# Antibody Fv design against a Limosilactobacillus crAss001_48 related protein

Target, a crAss001_48 related protein from Limosilactobacillus (possibly a single domain of it): MADTLNELNEKLRSGNYHLIKEDYALHDDVEEYVFHLQREDLGSRLLKLQAEKMRLQNEANRLHAFLITSECNMLSQEEQYLLGHQWNVMNDYLNTLKKRIKLIKEKLQ

Starting antibody Fv, numbered sequentially along each chain: VH: EVQLVESGGGLVQPGGSLRLSCAASGFTISNYFIHWVRQAPGKGLEWVARIDVSNGDTRYADSVKGRFTISADTSKNTAYLQMNSLRAEDTAVYYCSRGGGEIGLIPAVWGQGTLVTVSS VL: DIQMTQSPSSLSASVGDRVTITCRASQDIFSLLAWYQQKPGKAPKLLIYSATNLESGVPSRFSGSRSGTDFTLTISSLQPEDFATYYCQQIYKLPFTFGQGTKVEIK

Every structure and every effect on binding described here was predicted by computation, and none was measured.

## Trial 1: light-chain p.Leu32Thr

Replacing light-chain Leu32 with threonine had a strongly negative predicted effect relative to the starting design, the first incumbent. The leucine, in CDR-L1, had packed against target His64 and Trp87, whereas the variant could not be placed on the target reliably. Threonine is shorter and more polar, so it probably could not supply the same hydrophobic surface to those two rings. Leucine was kept.

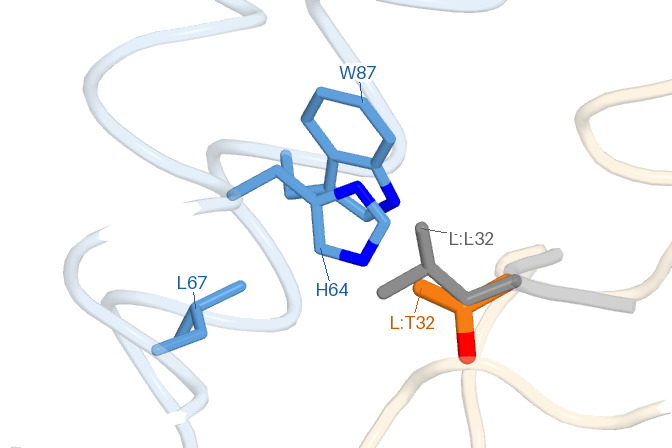
Light-chain p.Leu32Thr with target His64, Leu67 and Trp87; in the close-ups, the old side chain is gray, the new one orange and the target's residues blue. Throughout, dashed lines are the polar contacts of just the one model drawn; the discussion ignores those that don't recur across predictions.

## Trial 2: light-chain p.Ser31Asn

With asparagine in place of light-chain Ser31, the design ranked far lower than the incumbent. This CDR-L1 serine had rested against target Trp87 and hydrogen-bonded to target Asn88 through both its backbone and its side chain. The variant gave no dependable model of the complex. An amide can also form hydrogen bonds, but its polar atoms lie farther from the backbone, and it may have been unable to reproduce the hydroxyl's geometry. Serine stayed.

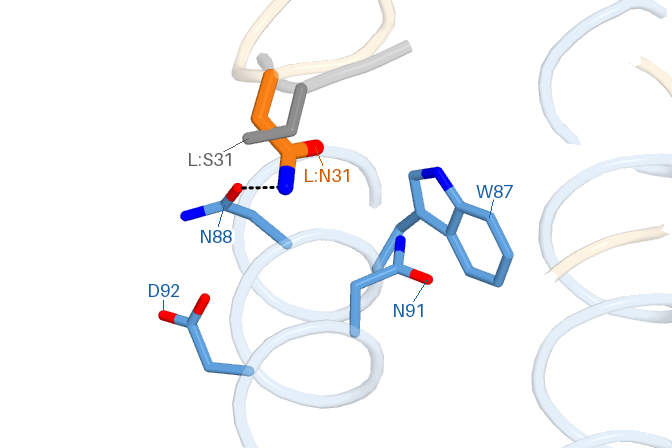
Light-chain p.Ser31Asn beside target Trp87, Asn88, Asn91 and Asp92.

## Trial 3: heavy-chain p.Glu102Gln

The change from glutamate to glutamine at heavy-chain position 102, in CDR-H3, was strongly negative in the prediction. Glu102 had formed salt bridges with target Lys53 and Lys98, along with a backbone hydrogen bond to target Asn61. With glutamine, no binding arrangement emerged with confidence. Because glutamine keeps nearly the same shape while dropping the negative charge, the comparison suggested that the attraction to the two lysines mattered. The mutation was discarded.

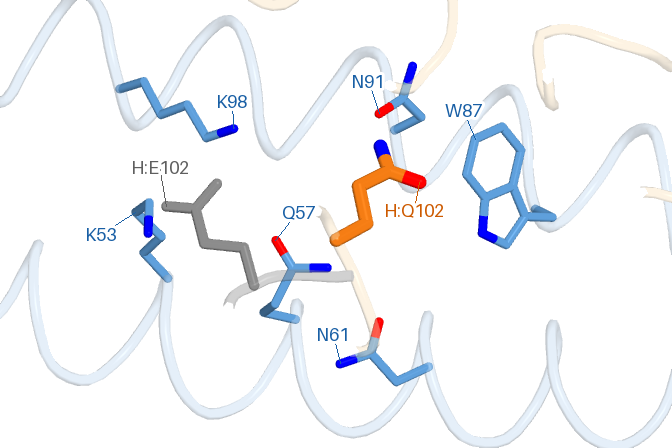
Heavy-chain p.Glu102Gln, overlaid on the incumbent's pose, with target Lys53, Gln57, Asn61, Trp87, Asn91 and Lys98.

## Trial 4: heavy-chain p.Glu102Met

Methionine at heavy-chain position 102 ranked far below the incumbent's glutamate. The salt bridges to target Lys53 and Lys98 were no longer possible, and the model did not settle on a trustworthy complex. Methionine is long and flexible but has no charge to offer a lysine, so reach alone appeared insufficient here. The incumbent was unchanged.

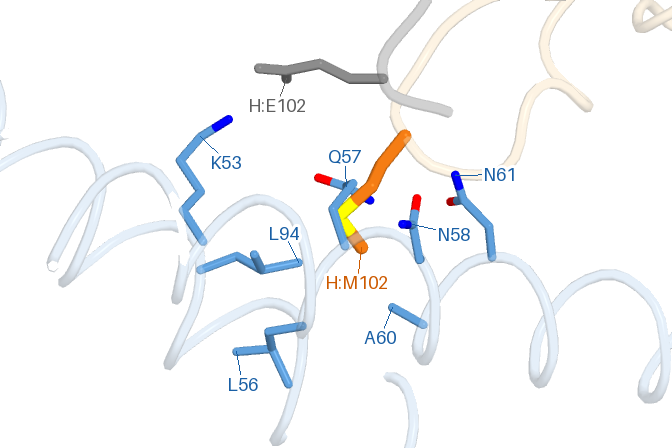
Heavy-chain p.Glu102Met, superposed on the incumbent's pose, with target Lys53, Leu56, Gln57, Asn58, Ala60, Asn61 and Leu94.

## Trial 5: heavy-chain p.Glu102Gly

Reducing heavy-chain Glu102 to glycine produced a large negative predicted effect against the incumbent. The Fv's position on the target became uncertain. Glycine could in principle still make the backbone hydrogen bond to target Asn61, but it has no side chain to pair with the lysines. Loss of the carboxylate was again the simplest explanation, perhaps compounded by extra flexibility in an already glycine-rich loop. Glutamate was retained.

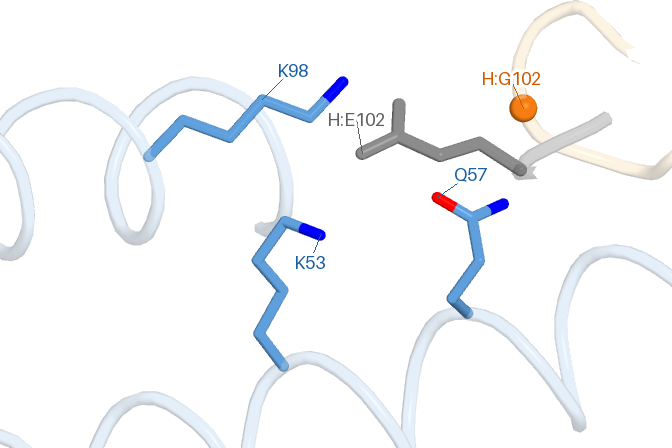
Heavy-chain p.Glu102Gly, placed on the incumbent's pose, with target Lys53, Gln57 and Lys98.

## Trial 6: light-chain p.Lys93Arg

Exchanging light-chain Lys93 for arginine in CDR-L3 made the design rank lower than the incumbent. Lysine had hydrogen-bonded to target Asn73 and to the backbone of target Leu67. Arginine preserved both interactions and added one with target Gln80, so the contacts did not explain the decline. Its broader guanidinium group may have fitted these partners less comfortably; an additional hydrogen bond does not guarantee a better design. Lysine remained.

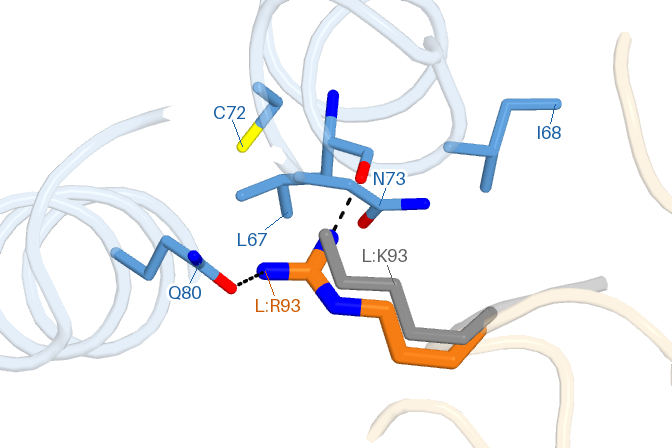
Light-chain p.Lys93Arg among target Leu67, Ile68, Cys72, Asn73 and Gln80.

## Trial 7: light-chain p.Ile91Asn

Substituting asparagine for light-chain Ile91 had a positive predicted effect over the incumbent. Both the old and the new CDR-L3 residue packed against target His64 and made a backbone hydrogen bond to it. The differences appeared elsewhere: light-chain Ser50 came into contact with target Trp87, while light-chain Phe96 lost its packing on target Ile68.

Removing a bulky, β-branched side chain may have let the light chain settle differently around the histidine and tryptophan, although the contacts did not establish the cause. This variant became the incumbent, and light-chain Asn91 was carried forward.

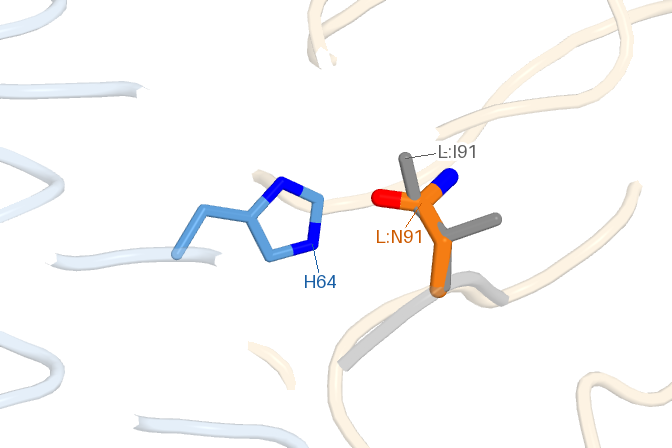
Light-chain p.Ile91Asn next to target His64.

## Trial 8: light-chain p.Tyr92Asp

Aspartate in place of light-chain Tyr92 ranked far lower than the new incumbent. The tyrosine, also in CDR-L3, had lain against target Leu67, and the variant yielded no reliable docking arrangement. A broad aromatic ring can cover a leucine, whereas a short carboxylate offers little nonpolar surface and is costly to shield from water. Either difference could have contributed. The mutation was dropped.

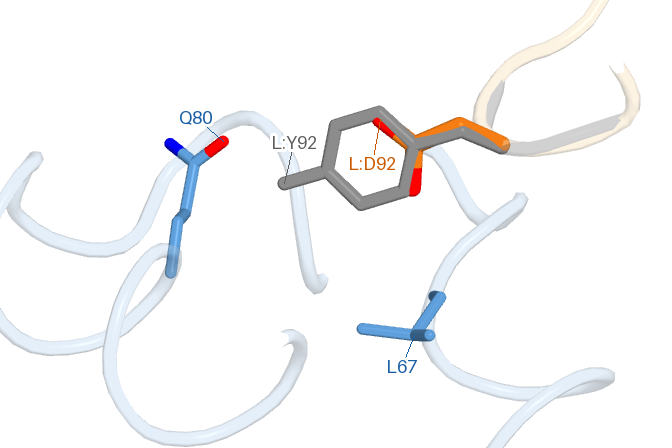
Light-chain p.Tyr92Asp, overlaid on the incumbent's pose, with target Leu67 and Gln80.

## Trial 9: heavy-chain p.Leu105Phe

Enlarging heavy-chain Leu105 to phenylalanine gave a strongly negative predicted effect compared with the incumbent. The CDR-H3 leucine had packed against target His64, Ala65 and Ile68. Phenylalanine still touched the first two but traded Ile68 for target Asn61, while light-chain Phe96 regained contact with Ile68.

The rigid ring thus sat toward a more polar part of the target helix. That suggested a patch suited to leucine's branched aliphatic shape, where more hydrophobic bulk was no advantage. Leucine was kept.

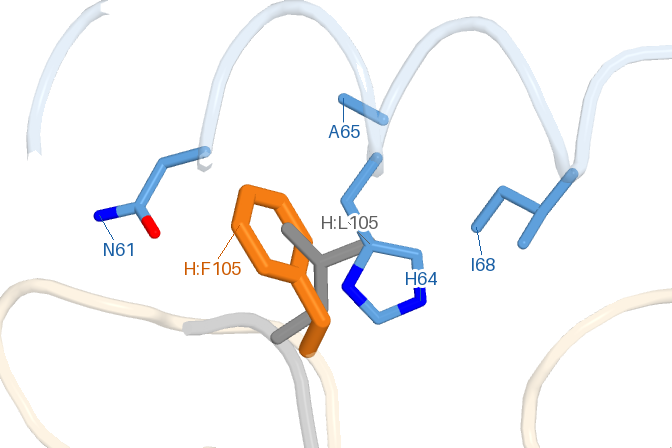
Heavy-chain p.Leu105Phe against target Asn61, His64, Ala65 and Ile68.

## Trial 10: heavy-chain p.Glu102Tyr

When tyrosine replaced heavy-chain Glu102, the design fell far lower in the ranking. In this incumbent, the glutamate bridged target Lys53 and Lys98, packed against target Gln57 and made its backbone hydrogen bond to that glutamine. The tyrosine variant had no well-defined placement on the target. Aromatic rings can interact with lysines, but tyrosine shared the lack of negative charge with glutamine, methionine and glycine, which strengthened the inference that the charge was needed. The incumbent stood.

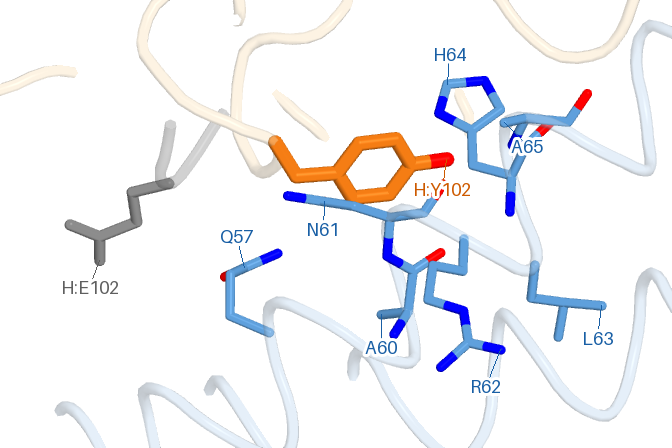
Heavy-chain p.Glu102Tyr, superposed on the incumbent's pose, with target Gln57, Ala60, Asn61, Arg62, Leu63, His64 and Ala65.

## Trial 11: light-chain p.Lys93Ser

Shortening light-chain Lys93 to serine was strongly negative in predicted effect. In the incumbent, lysine now reached target Gln80 as well as target Asn73 and the backbone of target Leu67. With serine, the complex could not be modelled confidently, probably because the short side chain could not span the distance to those partners. Together with the milder decline for arginine, this suggested a preference for a long, positively charged donor with a compact tip. Lysine was retained.

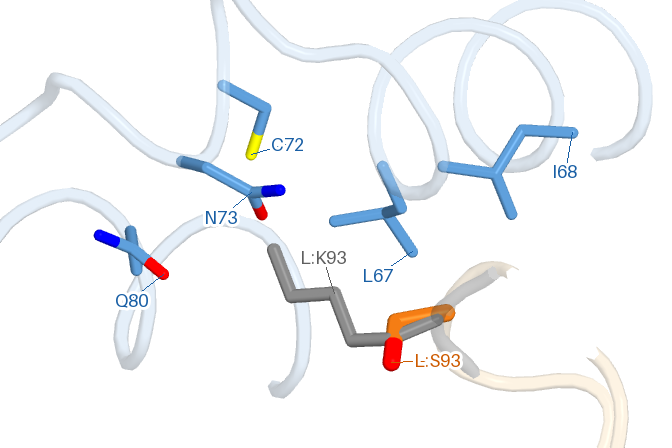
Light-chain p.Lys93Ser, placed on the incumbent's pose, with target Leu67, Ile68, Cys72, Asn73 and Gln80.

## Trial 12: heavy-chain p.Gly104Pro

Proline at heavy-chain position 104 ranked higher than the incumbent's glycine. Gly104 had only grazed target Asn61, whereas the proline ring packed against it. Proline also restricts the backbone, so it may have steadied CDR-H3 between heavy-chain Glu102 and Leu105, reducing the expected cost of ordering the loop on binding. The trial could not separate added packing from added rigidity. The variant became the incumbent, carrying both heavy-chain Pro104 and light-chain Asn91.

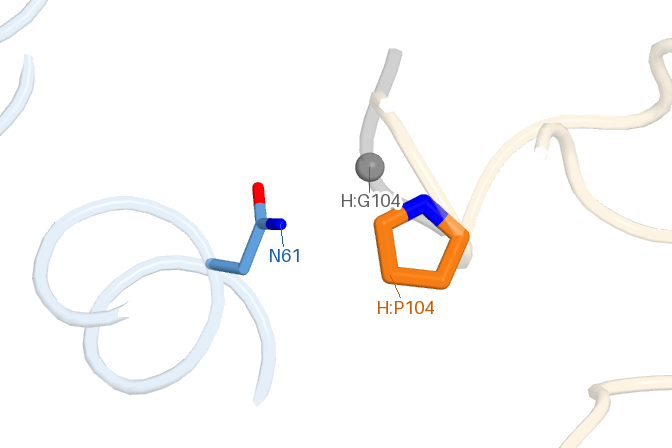
Heavy-chain p.Gly104Pro beside target Asn61.

## Trial 13: light-chain p.Ile29Val

Trimming light-chain Ile29 to valine had an essentially neutral predicted effect against the incumbent. Although it lay in CDR-L1 just before several interface residues, neither side chain made a lasting contact with the target. Valine keeps isoleucine's hydrophobic, β-branched character and presumably supported the loop about as well. The mutation was not adopted.

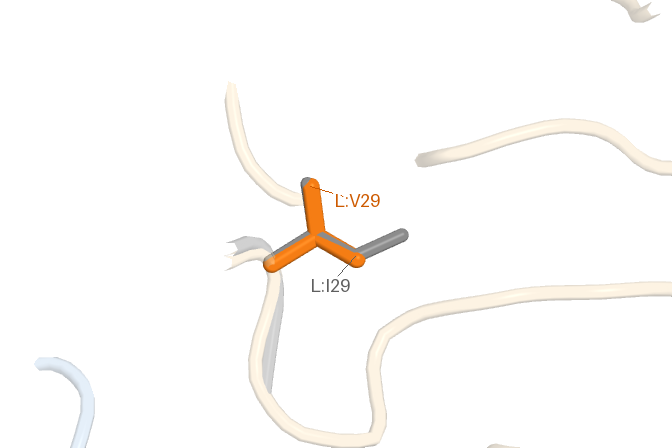
Light-chain p.Ile29Val, with no target residue close enough to be drawn.

## Trial 14: heavy-chain p.Tyr32Trp

A tryptophan in place of heavy-chain Tyr32 left the design ranked about level with the incumbent. This CDR-H1 position had no consistent contact with the target before or after the mutation, so the larger ring apparently found nothing there to pack against. Tyrosine stayed.

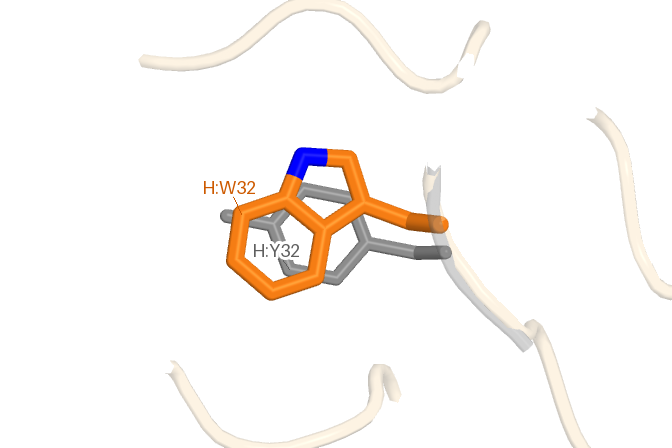
Heavy-chain p.Tyr32Trp, with no target residue near enough to show.

## Trial 15: heavy-chain p.Thr28Ser

Changing heavy-chain Thr28 to serine made no appreciable predicted difference relative to the incumbent. Neither residue engaged the target steadily. Removing a methyl group while keeping the hydroxyl was a conservative change, and CDR-H1 again appeared to lie outside the interface. Threonine was kept.

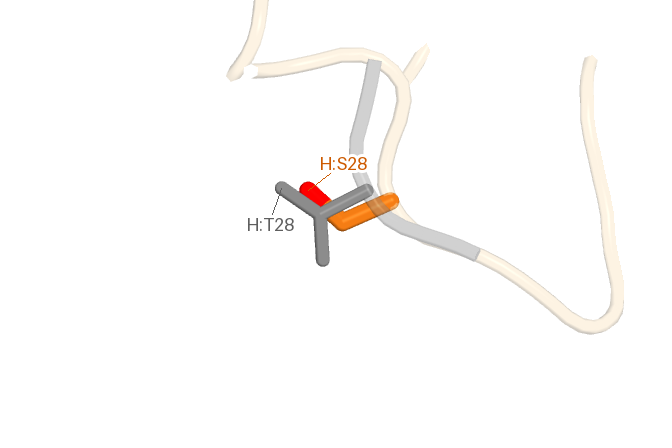
Heavy-chain p.Thr28Ser, with no target residue within drawing range.

## Trial 16: light-chain p.Ser31Phe

For phenylalanine in place of light-chain Ser31, the predicted effect was negative against the incumbent. The new residue maintained the packing on target Trp87 and the backbone hydrogen bond to target Asn88. It also packed against Asn88, but the serine's side-chain hydrogen bond was gone, and the added surface apparently did not compensate.

Size alone was an unlikely explanation at this position, since the smaller asparagine had suffered a larger drop, albeit in an earlier incumbent. Both results fitted a preference for serine's precisely placed hydroxyl. The mutation was rejected.

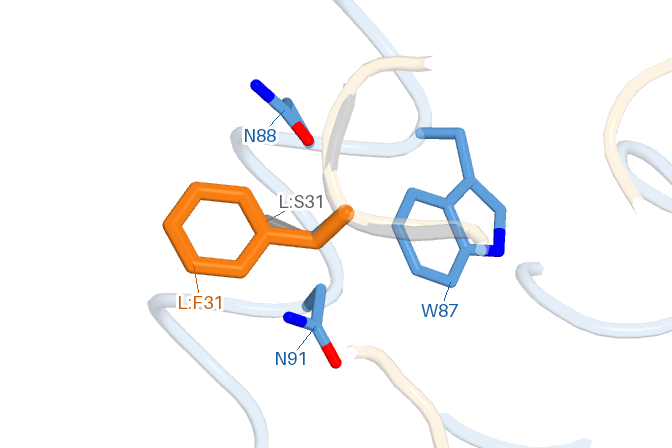
Light-chain p.Ser31Phe with target Trp87, Asn88 and Asn91.

## Final design

The best design overall was the incumbent from trial 12, combining light-chain p.Ile91Asn with heavy-chain p.Gly104Pro. It ranked far higher than the starting design, and its interface was predicted with confidence. In the final model, light-chain Asn91 touched target His64 only through its backbone hydrogen bond, and light-chain Phe96 again packed on target Ile68.

Final sequence: VH: EVQLVESGGGLVQPGGSLRLSCAASGFTISNYFIHWVRQAPGKGLEWVARIDVSNGDTRYADSVKGRFTISADTSKNTAYLQMNSLRAEDTAVYYCSRGGGEIPLIPAVWGQGTLVTVSS VL: DIQMTQSPSSLSASVGDRVTITCRASQDIFSLLAWYQQKPGKAPKLLIYSATNLESGVPSRFSGSRSGTDFTLTISSLQPEDFATYYCQQNYKLPFTFGQGTKVEIK

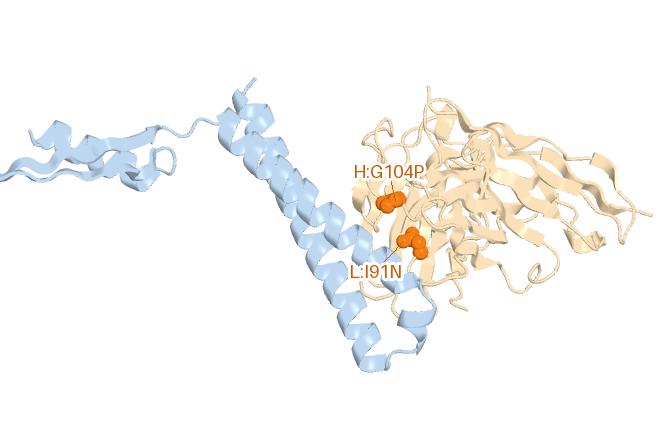
The whole final complex, with the target in pale blue, the binder in pale orange and the side chains that differ from the start as orange spheres.

## What this target wants from a binder

The predictions favored a binder that met the target's helical surface with charged anchors on either side of a closely fitted nonpolar middle. One anchor was heavy-chain Glu102, whose carboxylate paired with target Lys53 and Lys98. The other was light-chain Lys93, which reached target Asn73, Gln80 and the Leu67 backbone.

Between them, the models preferred leucine at heavy-chain 105 for target His64, Ala65 and Ile68, leucine at light-chain 32 for target His64 and Trp87, and tyrosine at light-chain 92 for target Leu67. Light-chain 31 did best with serine's hydroxyl facing target Asn88. The gains came from a smaller polar residue, asparagine, at light-chain 91 and a rigid proline at heavy-chain 104. Light-chain Phe30, Ser50, Asn53, Leu94 and Phe96 also contacted the target, but their preferences were untested.

The predictions argued against removing either anchor's charge, putting short polar residues at light-chain 32 or 92, replacing light-chain Ser31 with asparagine or phenylalanine, and enlarging heavy-chain Leu105 or light-chain Lys93. Conservative mutations at positions that did not touch the target offered no predicted gain.